Student: A phenylalanine on a strand of the RNA-binding protein Hfq faces the third helix of a 65-residue minibinder.

The target, Hfq, is: MPAEKTQNVQDVFLNYIRKNKAPVTIFLVNGVKLQGIVTWFDNFSLLLRRDGHTQLVYKHAISTIMPASPVQLFEPTKEEVEA

The starting binder is: SDEEIEMLEMAIEFLREYREVRRDPEALERAQRRYGFVMFVDPDEEQIERLIRMFEEELREARRR

Folding the sequences together gives this model.
Amino acid sequence: MPAEKTQNVQDVFLNYIRKNKAPVTIFLVNGVKLQGIVTWFDNFSLLLRRDGHTQLVYKHAISTIMPASPVQLFEPTKEEVEA
Amino acid sequence: SDEEIEMLEMAIEFLREYREVRRDPEALERAQRRYGFVMFVDPDEEQIERLIRMFEEELREARRR
């Protein structure tokens, strides 16, 4: 069942860009582009901040998110971490 | 900028692979991790083609600068 532990790649990605305050472009399914920094997210949505404004974006409206710089999504490297 | 061109090239390559692998969860996961892009919805082929066209246009503009 190796695929089980990688099913939350969305959360890994969203946590990365949120923690690093990485600028992103969000591409919506309707062709609209939104730019900003993701400041928070949950299972259904995220908050995008730009120029002092915060916008709620639902995940079901998002096609993909393009960071301004390449993102390294770590494979789960099992080092000495125990739980 | 050079980073913008790199990101756009990677995004286009990812979308082309996504179109091939989106029905195979393990291959999709590998592609998303390899390129650093994540799909949030599962767009149909028309939507994927539209995204690719958008990225190709952005890439053409970035290269003209």

How should I read each round?

Tutor: Every structure and every effect on binding is a model's prediction, presumably sensible but never measured. Each replacement is made in the parent, the best design so far, and compared with it.

Student: What does Val41Trp do in the binder's loop?

Tutor: Computed binding goes down. Valine touches Hfq's Val29, His60 and Ile62, with a backbone hydrogen bond to Ile62. The tryptophan variant cannot be placed reliably, perhaps because its ring is too bulky.

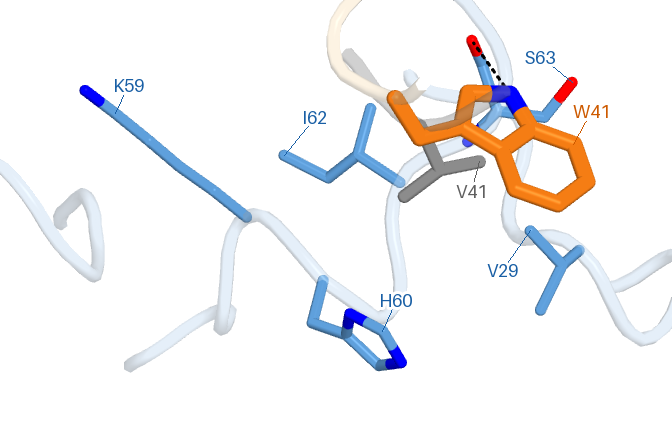
Val41Trp, with the old side chain gray, the new one orange and target residues, including Val29, His60 and Ile62, blue. In every panel, a dashed line is a polar contact in that particular model; some don't hold up in repeat predictions, and the text doesn't count them.

Student: And Pro43Leu, further along the loop?

Tutor: It is predicted to bind more tightly and becomes the parent. Proline has no lasting target contact, whereas leucine reaches Hfq's Ser63. Among other shifts, binder Met39 meets target Thr64, so removing the rigid proline may let the loop settle.

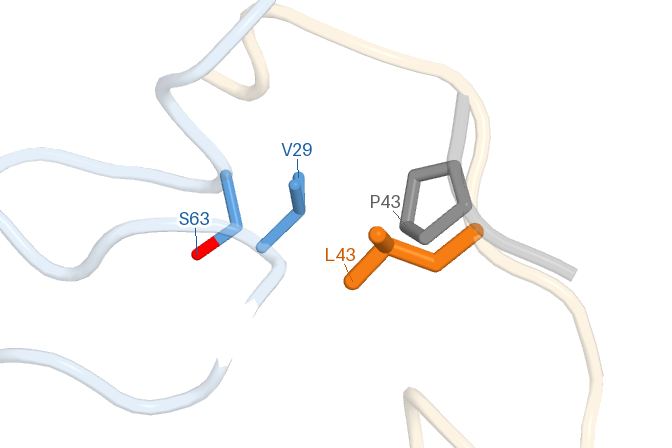
Pro43Leu beside target Val29 and Ser63.

Student: What about Val38Arg in the same loop?

Tutor: Computed binding drops sharply. Valine sits against Hfq's Val9, Gln10 and Phe13, and its backbone bonds to Thr64. Arginine leaves no dependable pose; a long, charged chain probably suits this largely greasy patch poorly.

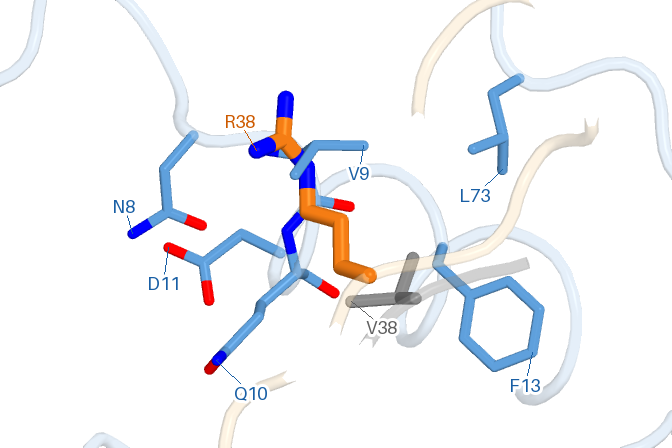
Val38Arg laid onto the earlier design's pose, near target Val9, Gln10 and Phe13.

Student: How does Arg33Gln fare in the second helix?

Tutor: Predicted binding is about level, so the parent stays. Glutamine gives up a salt bridge to Hfq's Glu79, keeps contact with Phe74 and adds Val9, suggesting that the bridge is dispensable.

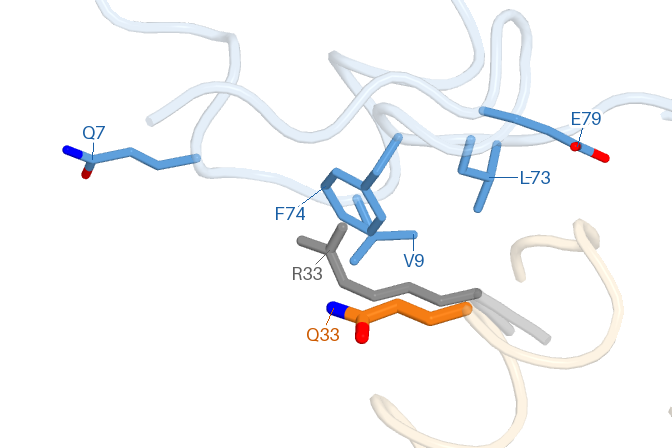
Arg33Gln with target Val9, Phe74 and Glu79.

Student: What happens with Phe40Leu in the loop?

Tutor: It is far less likely to bind, by the model. Phenylalanine nestles among Hfq's Gln10, Leu14, Lys59, Ile62 and Ile65 while its backbone pairs with Ser63. Leucine gives no trustworthy pose, perhaps because it underfills that pocket.

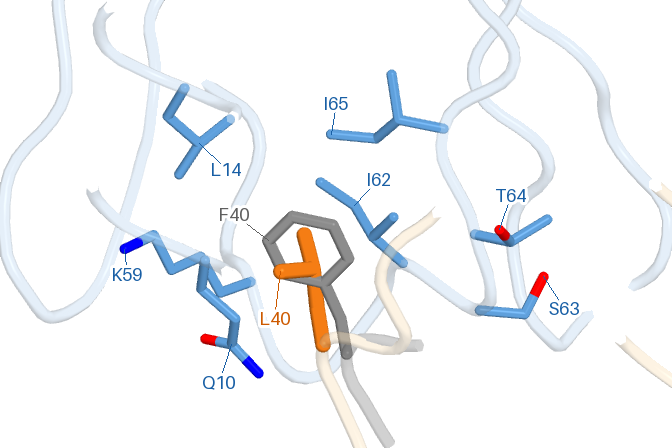
Phe40Leu among target Leu14, Ile62 and Ile65.

Student: And Phe40Val?

Tutor: Computed binding again falls steeply, and the binder's placement is uncertain. Valine is hydrophobic but shorter still, and presumably cannot span the space the ring occupies.

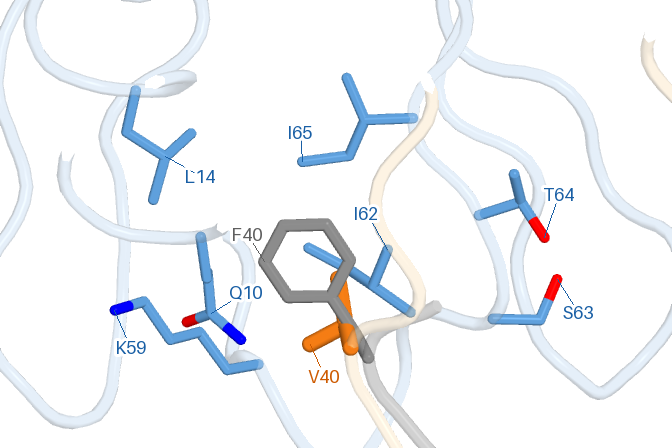
Phe40Val among target Gln10, Leu14 and Ile65.

Student: What does Met7Gln do in the first helix?

Tutor: Computed binding goes up greatly, making this the parent. Methionine rests on Hfq's Pro67, Ser69 and Pro70. Glutamine lies against Met66, Ser69 and Pro70 and hydrogen-bonds to the backbone of Pro67 and Ser69, which plausibly explains the gain. Binder Arg33 also gains a bond to the backbone of target Leu73.

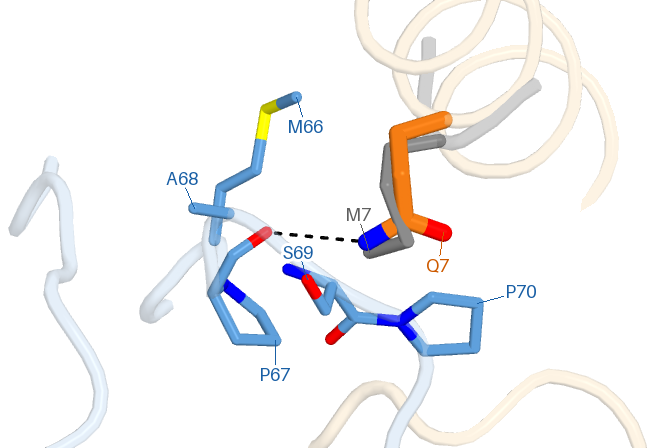
Met7Gln beside target Met66, Pro67, Ser69 and Pro70.

Student: And Leu51Phe in the third helix?

Tutor: It is predicted to bind much more weakly. The ring keeps leucine's contact with Hfq's Phe27 and adds Ser63, but binder Arg33 loses its new bond and binder Met54 leaves target Gly31. The extra bulk may nudge the binder out of position.

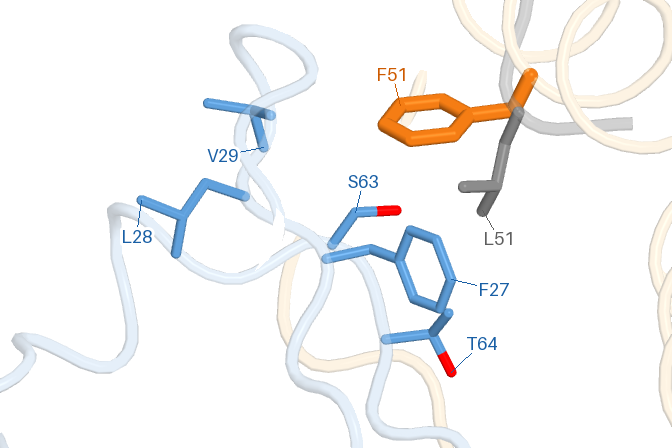
Leu51Phe near target Phe27 and Ser63.

Student: What comes of Gln32Glu in the second helix?

Tutor: Computed binding hardly moves, and the replacement is not kept. Both similarly shaped side chains lean on Hfq's Val9, a contact apparently indifferent to the charge.

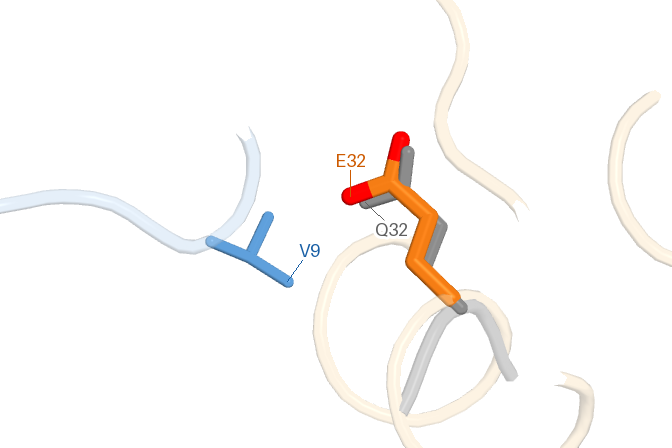
Gln32Glu beside target Val9.

Student: What does Phe40Leu do in the current parent?

Tutor: The model again finds binding far less likely. This time leucine has a pose, retaining the backbone pairing with Hfq's Ser63 and contact with Gln10, Ile62 and Ile65. It misses Leu14 and Lys59, supporting the idea that the ring's reach matters.

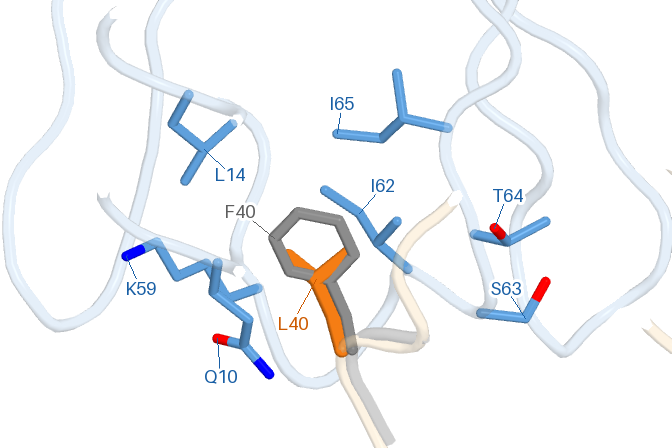
Phe40Leu with target Gln10, Leu14, Lys59 and Ile62.

Student: How about Met54Gln in the third helix?

Tutor: Tighter binding is predicted, and this becomes the parent. Methionine touches Hfq's Phe27, Gly31 and Lys33. Glutamine leaves Lys33 but stays on Phe27 and hydrogen-bonds to the backbone of Gly31, so its amide probably anchors the helix more precisely.

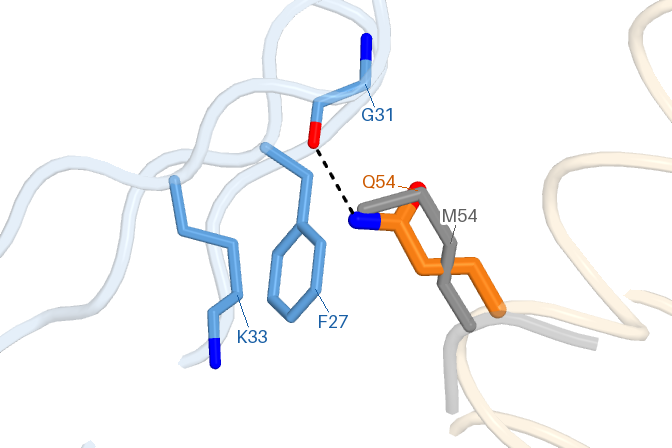
Met54Gln with target Phe27, Gly31 and Lys33.

Student: And Val41Ala, back in the loop?

Tutor: It is about as likely to bind, by the model, so valine stays. Alanine still touches Hfq's His60 and trades packing against Ile62 for a backbone bond to it. Valine's branches seem to add little.

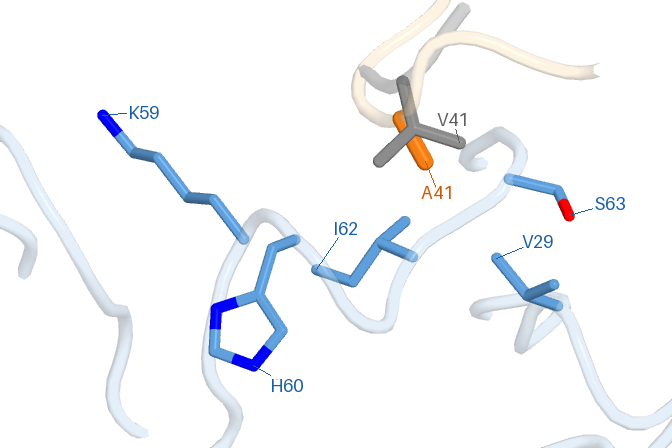
Val41Ala near target His60 and Ile62.

Student: What does Glu58Met do in the third helix?

Tutor: Computed binding is essentially unchanged, and the parent stands. Methionine loses the salt bridge to Hfq's Lys33 but lies against both Lys33 and Phe27, which may compensate.

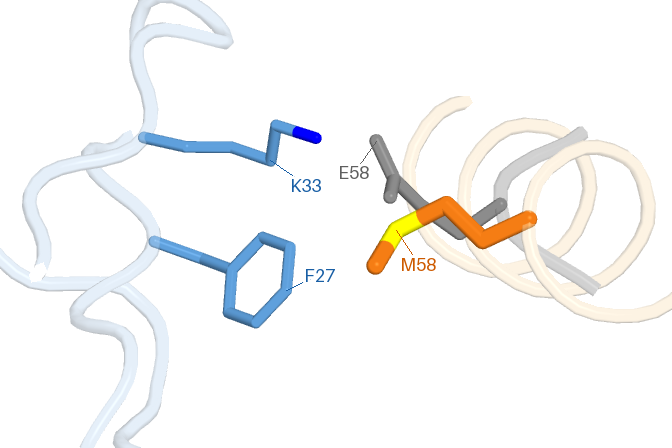
Glu58Met beside target Phe27 and Lys33.

Student: And Ala11Gly in the first helix?

Tutor: Computed binding rises, and glycine is carried forward. Neither residue steadily touches Hfq, so local contacts do not explain it. Elsewhere, binder Gln7 gains contact with target Met66 and the backbone of binder Met39 bonds to target Gln10, while some other packing is lost.

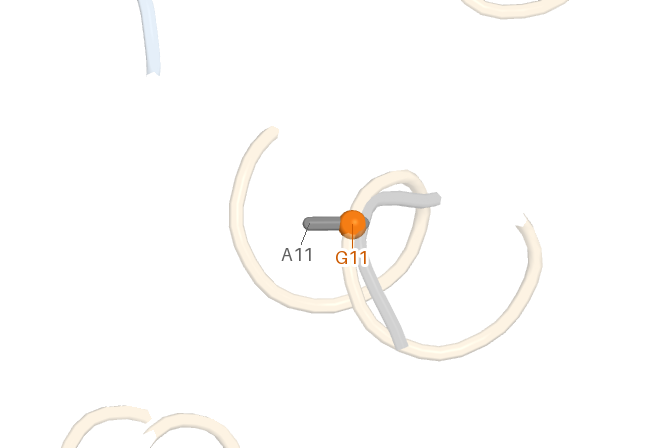
Ala11Gly, with no target residue close enough to draw.

Student: What about Phe40Gln in the loop?

Tutor: Much weaker binding is predicted, with no reliable pose. A polar amide is probably a poor substitute for the ring against Hfq's Leu14, Ile62 and Ile65.

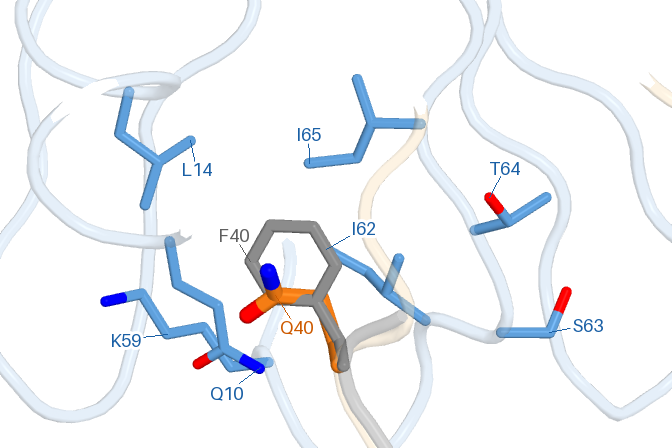
Phe40Gln among target Leu14, Ile62 and Ile65.

Student: How does the round with Gln7Val go?

Tutor: Computed binding holds roughly steady, and glutamine stays. Valine cannot make the amide's hydrogen bonds, but covers Hfq's Met66, Pro67, Ser69 and Pro70, while binder Glu6 and Met10 also reach Pro70. Broader packing may make up for the bonds.

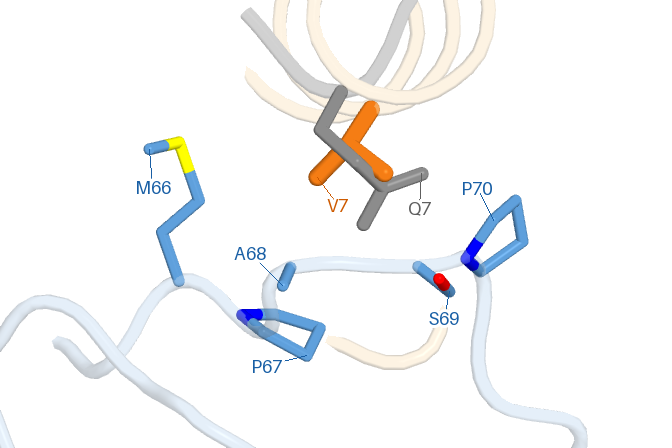
Gln7Val beside target Met66, Pro67, Ser69 and Pro70.

Student: And Val41Pro?

Tutor: By the model, it is less likely to bind. Contact moves from Hfq's His60 to Ile62 and Ser63, and binder Gln7 loses its bond to the backbone of target Ser69. Proline's constrained backbone, which lacks an amide hydrogen, may distort the loop.

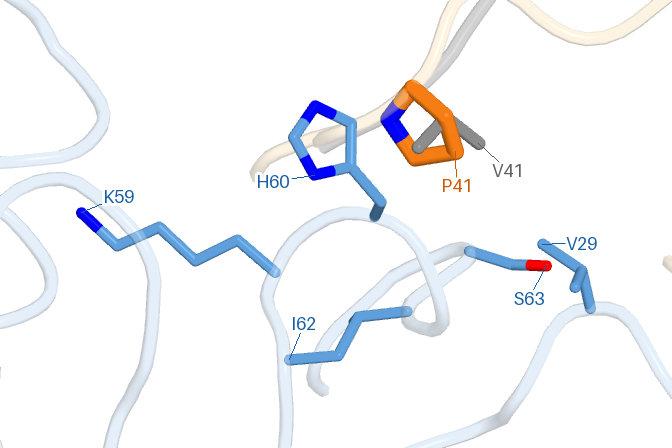
Val41Pro near target His60, Ile62 and Ser63.

Student: What does reversing a charge with Glu58Lys do?

Tutor: Predicted binding is much the same, so glutamate remains. Lysine forfeits the salt bridge yet rests against Hfq's Lys33 and Phe27. As with methionine, packing seems sufficient here.

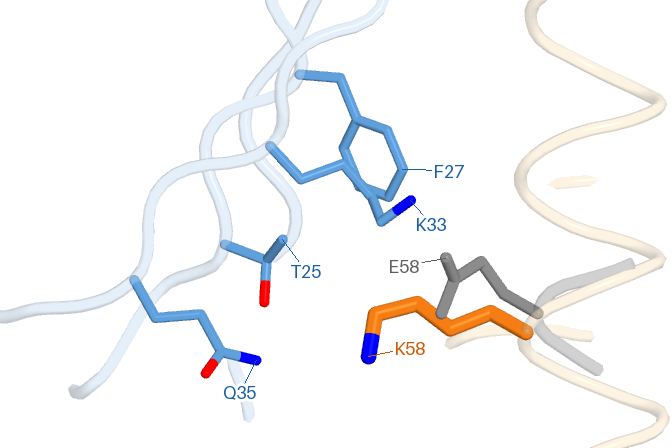
Glu58Lys with target Phe27 and Lys33.

Student: Which design is best overall?

Tutor: The one carrying Met7Gln/Ala11Gly/Pro43Leu/Met54Gln, predicted to bind far more tightly than the start.

Its sequence is: SDEEIEQLEMGIEFLREYREVRRDPEALERAQRRYGFVMFVDLDEEQIERLIRQFEEELREARRR

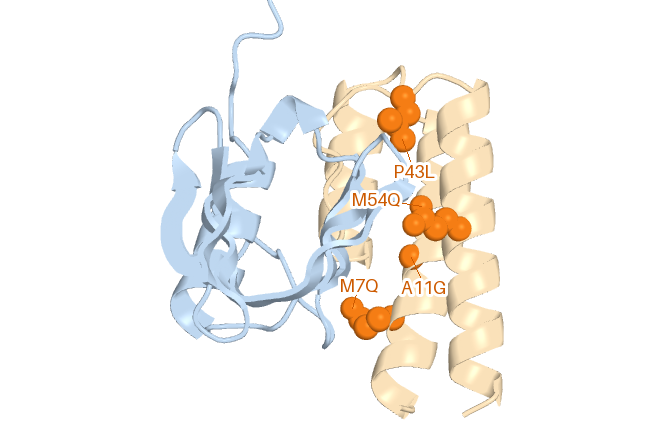
The whole final complex, with the target pale blue, the binder pale orange and side chains that differ from the start as orange spheres.

Student: So what does Hfq want from a binder?

Tutor: The predictions favor a binder loop that hydrogen-bonds through its backbone to the target's Ser63 and Thr64. In that loop they favor aromatic Phe40 in the hydrophobic pocket, compact Val38 against the target's helix, valine or alanine at 41, and leucine over proline at 43.

On the binder's helices, they favor glutamine at 7 and 54, within reach of target backbone, although valine serves about equally at 7. Leu51, Gln54 and Phe55 gather around Hfq's Phe27, and binder Gly11 helps for unclear reasons. Charge seems to matter little at binder positions 32, 33 and 58. The predictions argue against smaller or polar side chains at 40, arginine at 38, tryptophan or proline at 41, and phenylalanine at 51.